# Mutating a minibinder against rubrerythrin

The target is rubrerythrin from Halobacteria.

Target sequence: MGNQVTSDHQLARLLQIGIVLEEVVEARAYHHYQSLEEEDRELDEELEQLLEHAAEESAEHRKRLEAVIDDLDAESIPFKDIEKLVEAKYGKTKPEDFDGVLYDQLCNEETAYKFYDDLIAGVETSDATFSVDREELLDVLRGIREEEAKGVEEVTKIMETRE

Starting binder: VKSPEDYAERLLKILRELLKEIIEIFGKDFGPDELAFVMRFIDRLFLRVERKFRRLARRRRERIRR

The predicted pose of the binder on its target:
């Protein structure tokens, strides 16, 4: 019961943390794709498809989160500032091999999954009234959580097959 | 320094630092209660994630030890 979400302000801040996590997934997937091409290695089609899907899916999640934030009575950080911070933190971080790419992706996907799981619980256990419909909010978050869970499963399966 | 597990540990540290930096940007307009709430939320999240990755590292080391 420690993380009940009790206001539009709290909700908006956590949804923006979600957008940061989605940007990390998207930006890192793109980085990994470019890094593999630069190394003149035969690219595993399975990994390429996973990275491309992850990037596309994260952009979609961001759009859904932005739509909810737009309906809340709270200010938000412009996405361009989020992009700059992500690049500043990750721009020189590069995995050294294929396993490193998989662990990078797993870190990002697992963190996002658990974040949405915690956020959903925080909304479900709260009696607060938000400026958005509670069930519509939960439907958005549960849909994203399900897609993040599938992303974690996909990375995990590739890791287990290759080990 | 370059096992995938070491890389994952570094990535989790970077991600936690990023989220804290974002929260500090939010905090320019926060009261202390809202800031504490978001920080507590993030701290609890990372305890769970770090536990997951410690388990994954242990399982990989056990598979390598033949």
């Amino acid at each position: 019961m420690g993380n009940q979400v009790t206001s539009d302000h709290q909700l908006a801040r956590l949804l923006q943390i979600g957008i940061v996590l989605e940007e990390v997934v998207e930006a890192r997937a793109y980085h990994h794709y470019q890094s593999l091409e630069e190394e003149d290695r035969e690219l595993d089609e399975e990994l390429e498809q996973l990275l491309e899907h992850a990037a596309e899916e994260s952009a979609e999640h961001r759009k859904r989160l932005e739509a909810v934030i737009d309906d809340l009575d709270a200010e938000s950080i412009p996405f361009k500032d989020i992009e700059k911070l992500v690049e500043a933190k990750y721009g020189k971080t590069k995995p050294e091999d294929f396993d490193g790419v998989l662990y990078d992706q797993l870190c990002n996907e697992e963190t996002a999954y658990k974040f949405y799981d915690d956020l959903i619980a925080g909304v479900e256990t709260s009696d607060a009234t938000f400026s958005v419909d509670r069930e519509e909010l939960l439907d958005v978050l549960r849909g994203i959580r399900e897609e993040e869970a599938k992303g974690v499963e996909e990375v995990t399966k590739i890791m287990e097959t290759r080990e | 320094v370059k096992s995938p597990e070491d890389y994952a540990e570094r990535l989790l540290k970077i991600l936690r630092e990023l989220l804290k930096e974002i929260i500090e940007i939010f905090g320019k307009d926060f009261g202390p209660d809202e800031l504490a709430f978001v920080m507590r939320f993030i701290d609890r999240l990372f305890l769970r994630v770090e536990r997951k990755f410690r388990r994954l590292a242990r399982r990989r080391r056990e598979r390598i030890r033949r």

All structures and outcomes here are computed predictions, not laboratory measurements.

## 1. A8->I, F26->D, E34->S and F41->H

In the starting binder, the first parent, A8 touches target Y103, and F26 covers target R13, Q16, I17 and I77. Binder E34 meets target H9 and Q10, while F41 sits among target L14, F115, D118 and L119.

Against the target, these mutations are predicted to make for an essentially unchanged binder, so the parent stays. I8 keeps its contact, D26 forms a salt bridge with target R13, S34 only grazes target H9, and H41 touches target L14 and hydrogen-bonds to the target's N3 backbone. New polar contacts may offset lost aromatic packing.

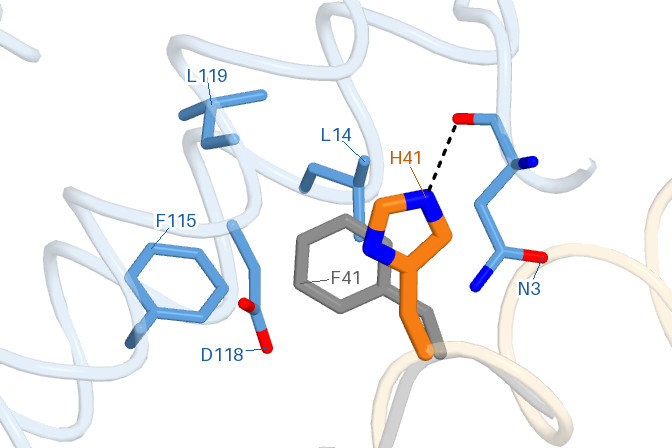
F41->H beside target N3, L14, F115, D118 and L119, with the old side chain gray, the new one orange and target residues blue. Throughout, dashed lines are the polar contacts of just the one model drawn; some don't hold up in repeat predictions, and the text doesn't count them.

## 2. L19->Q

Binder L19, in helix 1, rests against target I17, V20 and L21.

L19->Q is expected to leave affinity about intact, and is not kept. Glutamine makes no lasting contact with this hydrophobic patch. Binder Y7 gains a hydrogen bond to target D97 while losing one to R28, but the contacts do not clearly explain the tolerance.

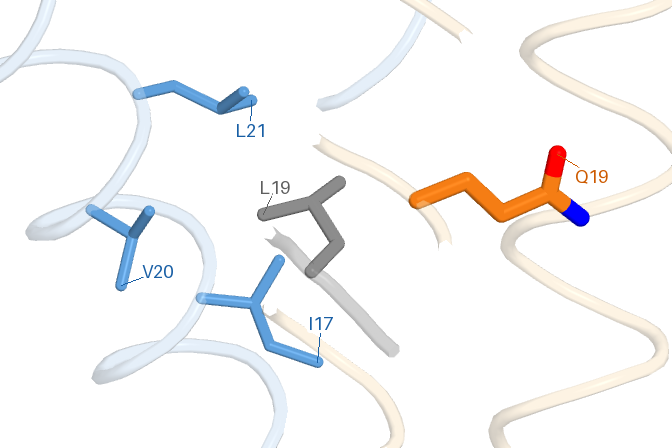
L19->Q beside target I17, V20 and L21.

## 3. F26->E

Binder F26 lies across target R13, Q16, I17 and I77.

The predicted binding outlook for F26->E is neutral, and the parent stays. Glutamate contacts target S76 and hydrogen-bonds to the target's I77 backbone. Like aspartate earlier, it may compensate for the ring by finding a polar partner.

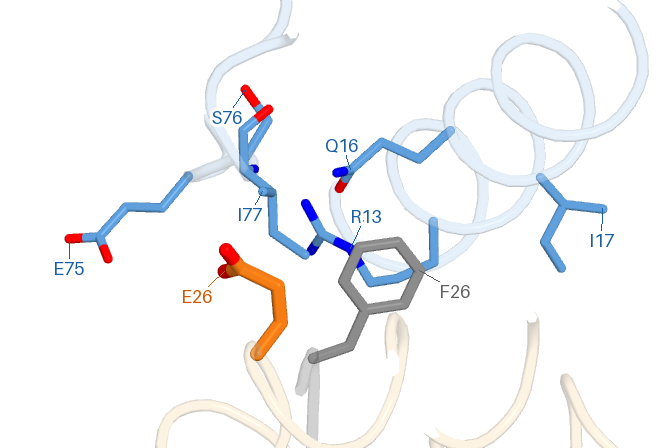
F26->E with target R13, Q16, I17, S76 and I77.

## 4. E34->Y

Binder E34, in helix 2, touches target H9 and hydrogen-bonds to the target's Q10 backbone.

E34->Y makes for a worse predicted binder and is dropped. Tyrosine touches both residues but loses the hydrogen bond. Serine also lost it without a net penalty in variant 1, so the ring's bulk may be the problem.

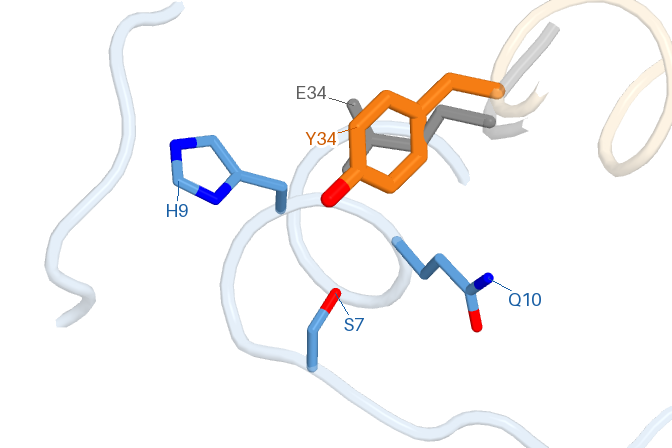
E34->Y near target S7, H9 and Q10.

## 5. F53->Y

Binder F53, in helix 2, leans on target L106, C107 and E110.

F53->Y is expected to lower affinity, so the parent stays. Tyrosine hydrogen-bonds to the target backbone at L106 and C107 but leaves E110, and binder Y7 loses its hold on target D104. Accommodating the hydroxyl may disturb a site better suited to nonpolar side chains.

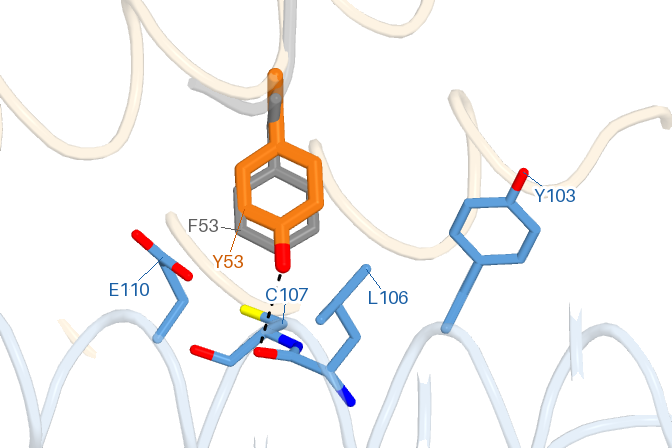
F53->Y with target Y103, L106, C107 and E110.

## 6. L11->I, L15->A, L19->V and R48->Y

Along helix 1, L11 touches target D104 and C107, L15 meets target L21 and T111, and L19 covers target I17, V20 and L21. Binder R48 lies against target K114 and forms salt bridges with D117 and D118.

The binding outlook is likely negative in this prediction, and the set is dropped. I11 keeps its contacts, A15 offers only a backbone hydrogen bond to target Y90, V19 disengages, and Y48 retains only target K114. Reduced hydrophobic packing and lost salt bridges could both contribute.

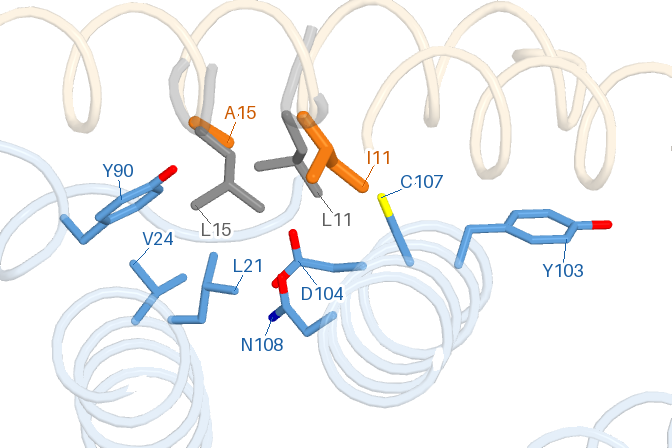
L11->I and L15->A with target L21, Y90, D104 and C107.

## 7. K2->L, R10->F, L45->F and R60->F

Binder K2 has no stable partner, R10 grazes target T93, L45 touches target K114 and F115, and R60 pairs with target D99.

Together these mutations are modelled to make a worse binder, and none is kept. L2 stays free, F10 meets target T93, F45 adds target T111, and F60 exchanges its salt bridge for target Y103, L106 and M159. The extra aromatic contact may not repay the lost charge pair, though no mutation is isolated.

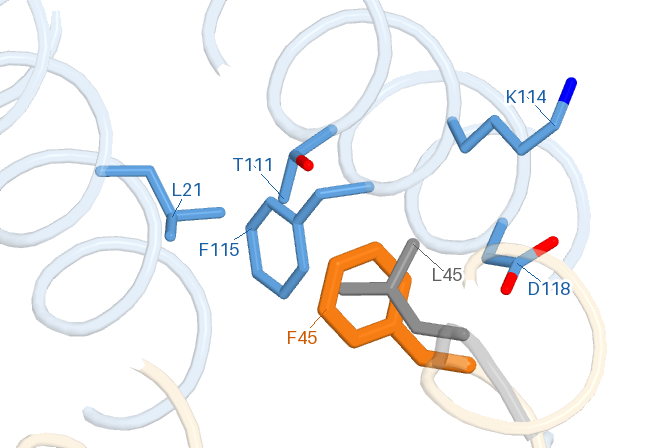
L45->F beside target T111, K114 and F115.

## 8. F30->V

Binder F30, in the loop between the helices, rests on target R13.

F30->V is expected to leave affinity roughly where it is, and the parent stays. Valine hardly reaches target R13, suggesting that the ring contributes little.

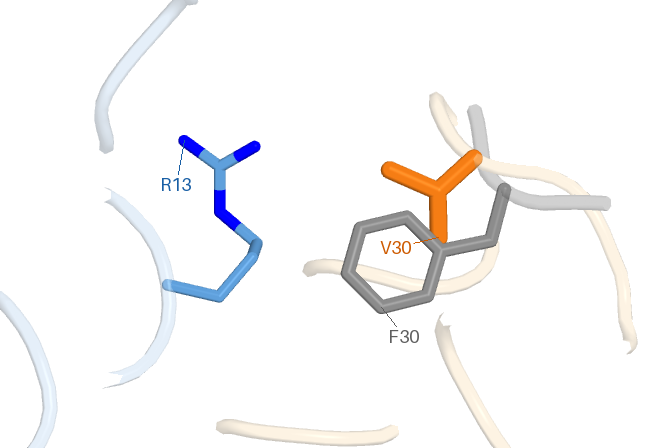
F30->V beside target R13.

## 9. L12->M

Binder L12, in helix 1, touches target C107.

The computed binding outlook for L12->M is negative, so leucine stays. Methionine touches the same residue, leaving the decline unexplained by the contacts.

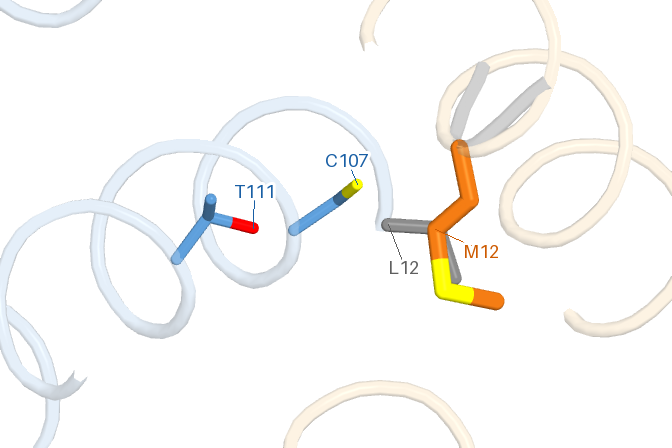
L12->M near target C107 and T111.

## 10. I14->V, L15->K, I22->M and R60->Q

Binder I14 contacts target K89 and Y90, L15 meets target L21 and T111, and I22 touches target I17, V20 and L85. Binder R60 pairs with target D99.

Against the target, this set makes for a worse predicted binder and is discarded. V14 loses target K89, K15 leaves target L21 and hydrogen-bonds to N108, and M22 adds target I77. Q60 trades the salt bridge for a hydrogen bond to target Y103. Placing lysine's charge at a leucine site is a plausible cost, as is the lost bridge.

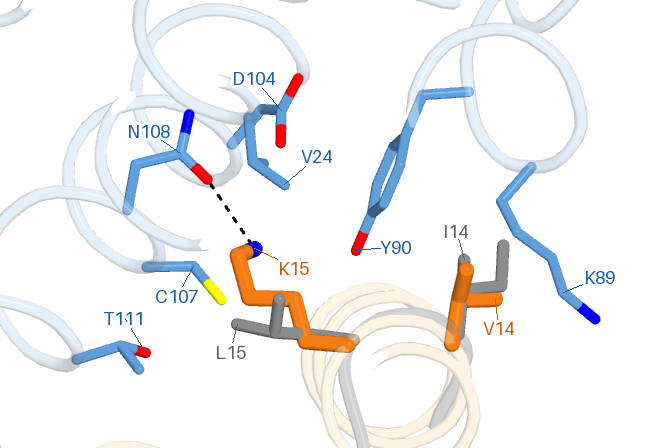
L15->K and I14->V with target K89, Y90, N108 and T111.

## 11. F30->L

The parent's loop residue F30 contacts only target R13.

F30->L is expected to raise affinity, and this variant becomes the parent. Leucine reaches target H9 and Q10 as well as R13. Neighbouring binder D29 moves away from like-charged target E75 and forms a salt bridge with target R13. Longer than valine and more flexible than a ring, leucine may let the loop settle more favorably.

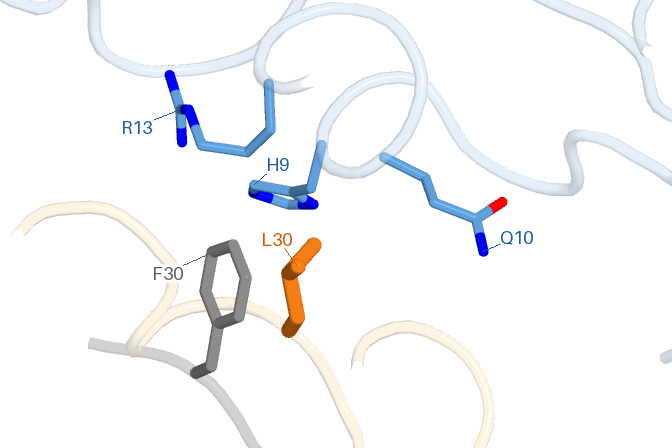
F30->L with target H9, Q10 and R13.

## 12. L18->M

Binder L18, in helix 1, sits among target V20, L85, V86 and K89.

For L18->M, the modelled binding outlook is neutral, and the parent stays. Methionine keeps these neighbours and adds target Y90, apparently filling the same hydrophobic role.

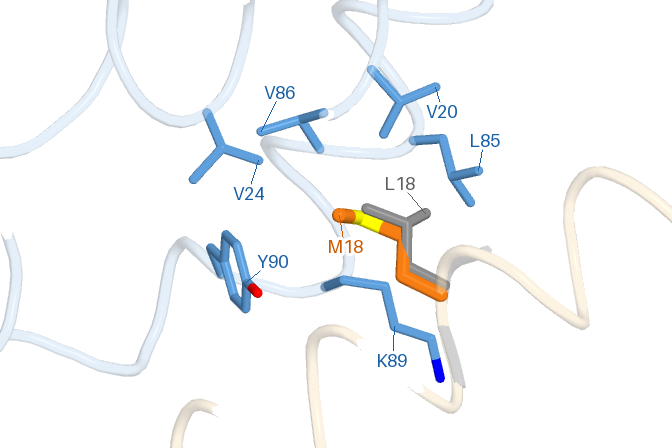
L18->M among target V20, L85, V86, K89 and Y90.

## 13. P4->H, V38->M, L45->I and R48->Y

Binder P4 touches target D99 and Y103, V38 meets target L14, L45 contacts target K114 and F115, and R48 pairs with target D117 and D118.

These mutations make for a binder predicted to be about unchanged, and are not kept. H4 adds a hydrogen bond to target D97, M38 adds target R13, I45 keeps its contacts, and Y48 loses the salt bridges. Gains and losses may cancel.

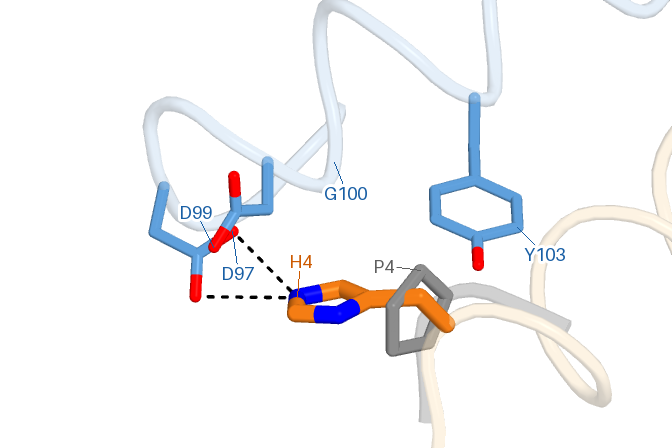
P4->H near target D97, D99, G100 and Y103.

## 14. L11->A, I25->F, V38->M and F53->L

In this parent, L11 touches target T93, D104 and C107, I25 meets target L85, and V38 meets target L14. Binder F53 spans target Y103, L106, C107 and E110.

The combination is expected to raise affinity and becomes the parent. A11 retains target C107, L53 retains target C107 and E110, F25 spreads over target I77, D81 and L85, and M38 moves to target I17. The binder shifts position, bringing K2 to target E96 and Y7 to target D97. Less bulk near target C107 and more toward the binder's loop may improve the fit, but no single mutation can take credit.

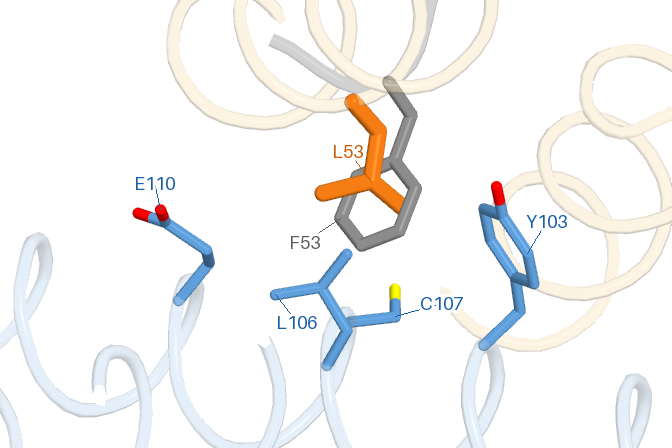
F53->L with target Y103, L106, C107 and E110.

## 15. F41->L

Binder F41, in helix 2, nestles among target L14, F115, D118 and L119.

The predicted binding outlook for F41->L is neutral, so phenylalanine stays. Leucine keeps only target F115 and D118. A salt bridge regained between binder D29 and target R13 may help compensate.

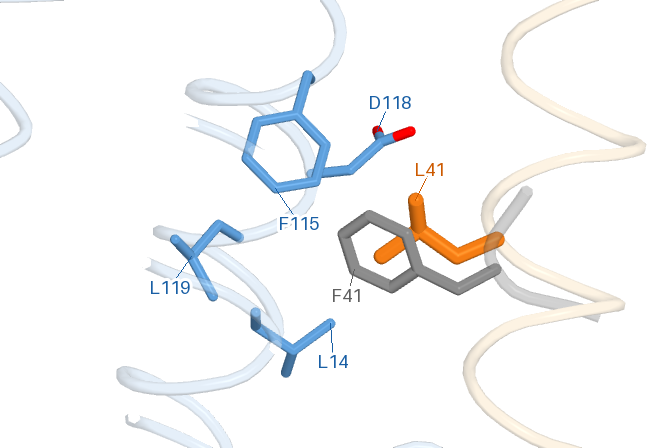
F41->L among target L14, F115, D118 and L119.

## 16. A8->E, L12->S, R44->I and L45->M

Binder A8 touches target Y103, L12 now only brushes target C107, R44 pairs with target D118, and L45 covers target T111, K114 and F115.

Against the target, this set is computed to make a comparable binder, and the parent stays. E8, S12 and M45 preserve their contacts, while I44 loses the salt bridge and skims target N3. Added packing by binder L15 and L19 may balance that loss.

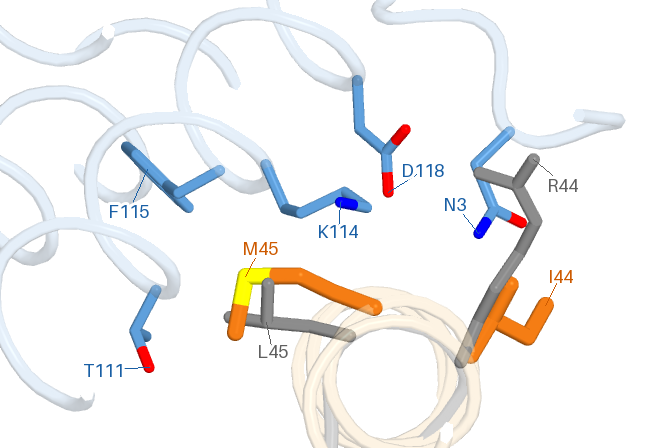
L45->M and R44->I with target N3, T111, K114, F115 and D118.

## The best design and what the target favors

Variant 14 is the best predicted binder, carrying L11->A, I25->F, F30->L, V38->M and F53->L, and its interface is modelled with confidence.

Final binder: VKSPEDYAERALKILRELLKEIIEFFGKDLGPDELAFMMRFIDRLFLRVERKLRRLARRRRERIRR

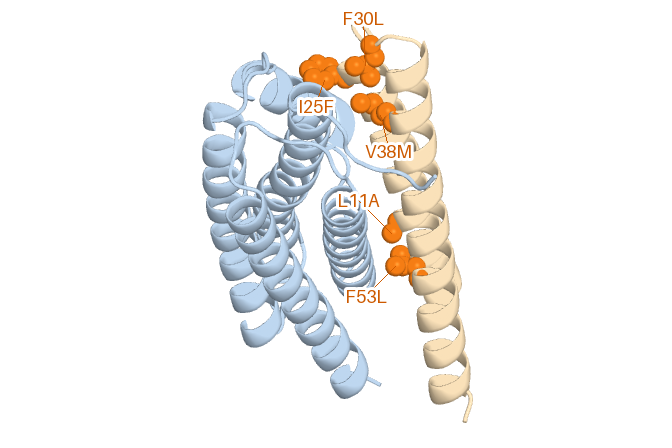
The final complex, with the target pale blue, the binder pale orange and side chains that differ from the start as orange spheres.

The predictions favor a hydrophobic face spanning both binder helices. In helix 1, L15, L18, I22, F25 and F26 cover a target surface including I17, V20, L85, Y90 and T111. In helix 2, F37, M38, F41, L45 and V49 cover target L14, I17, T111 and F115. Around them, binder Y7 hydrogen-bonds to target D97, E21 pairs with target K89, and basic binder residues meet target E96, D99, E110, D117, D118 and E163.

Fit appears to matter more than bulk. Leucine is favored at binder position 30, although it has no steady target contact in the final pose. A small residue at 11, an aromatic at 25, methionine at 38 and leucine at 53 are favored as a group. Positions 18, 19, 26 and 41 tolerate the replacements tried.

The predictions disfavor tyrosine at binder 34 or 53 and methionine at 12, each tested on the starting design. Every variant replacing binder L15 or R60 also fares worse, always alongside other mutations, which tentatively favors keeping that leucine and that arginine.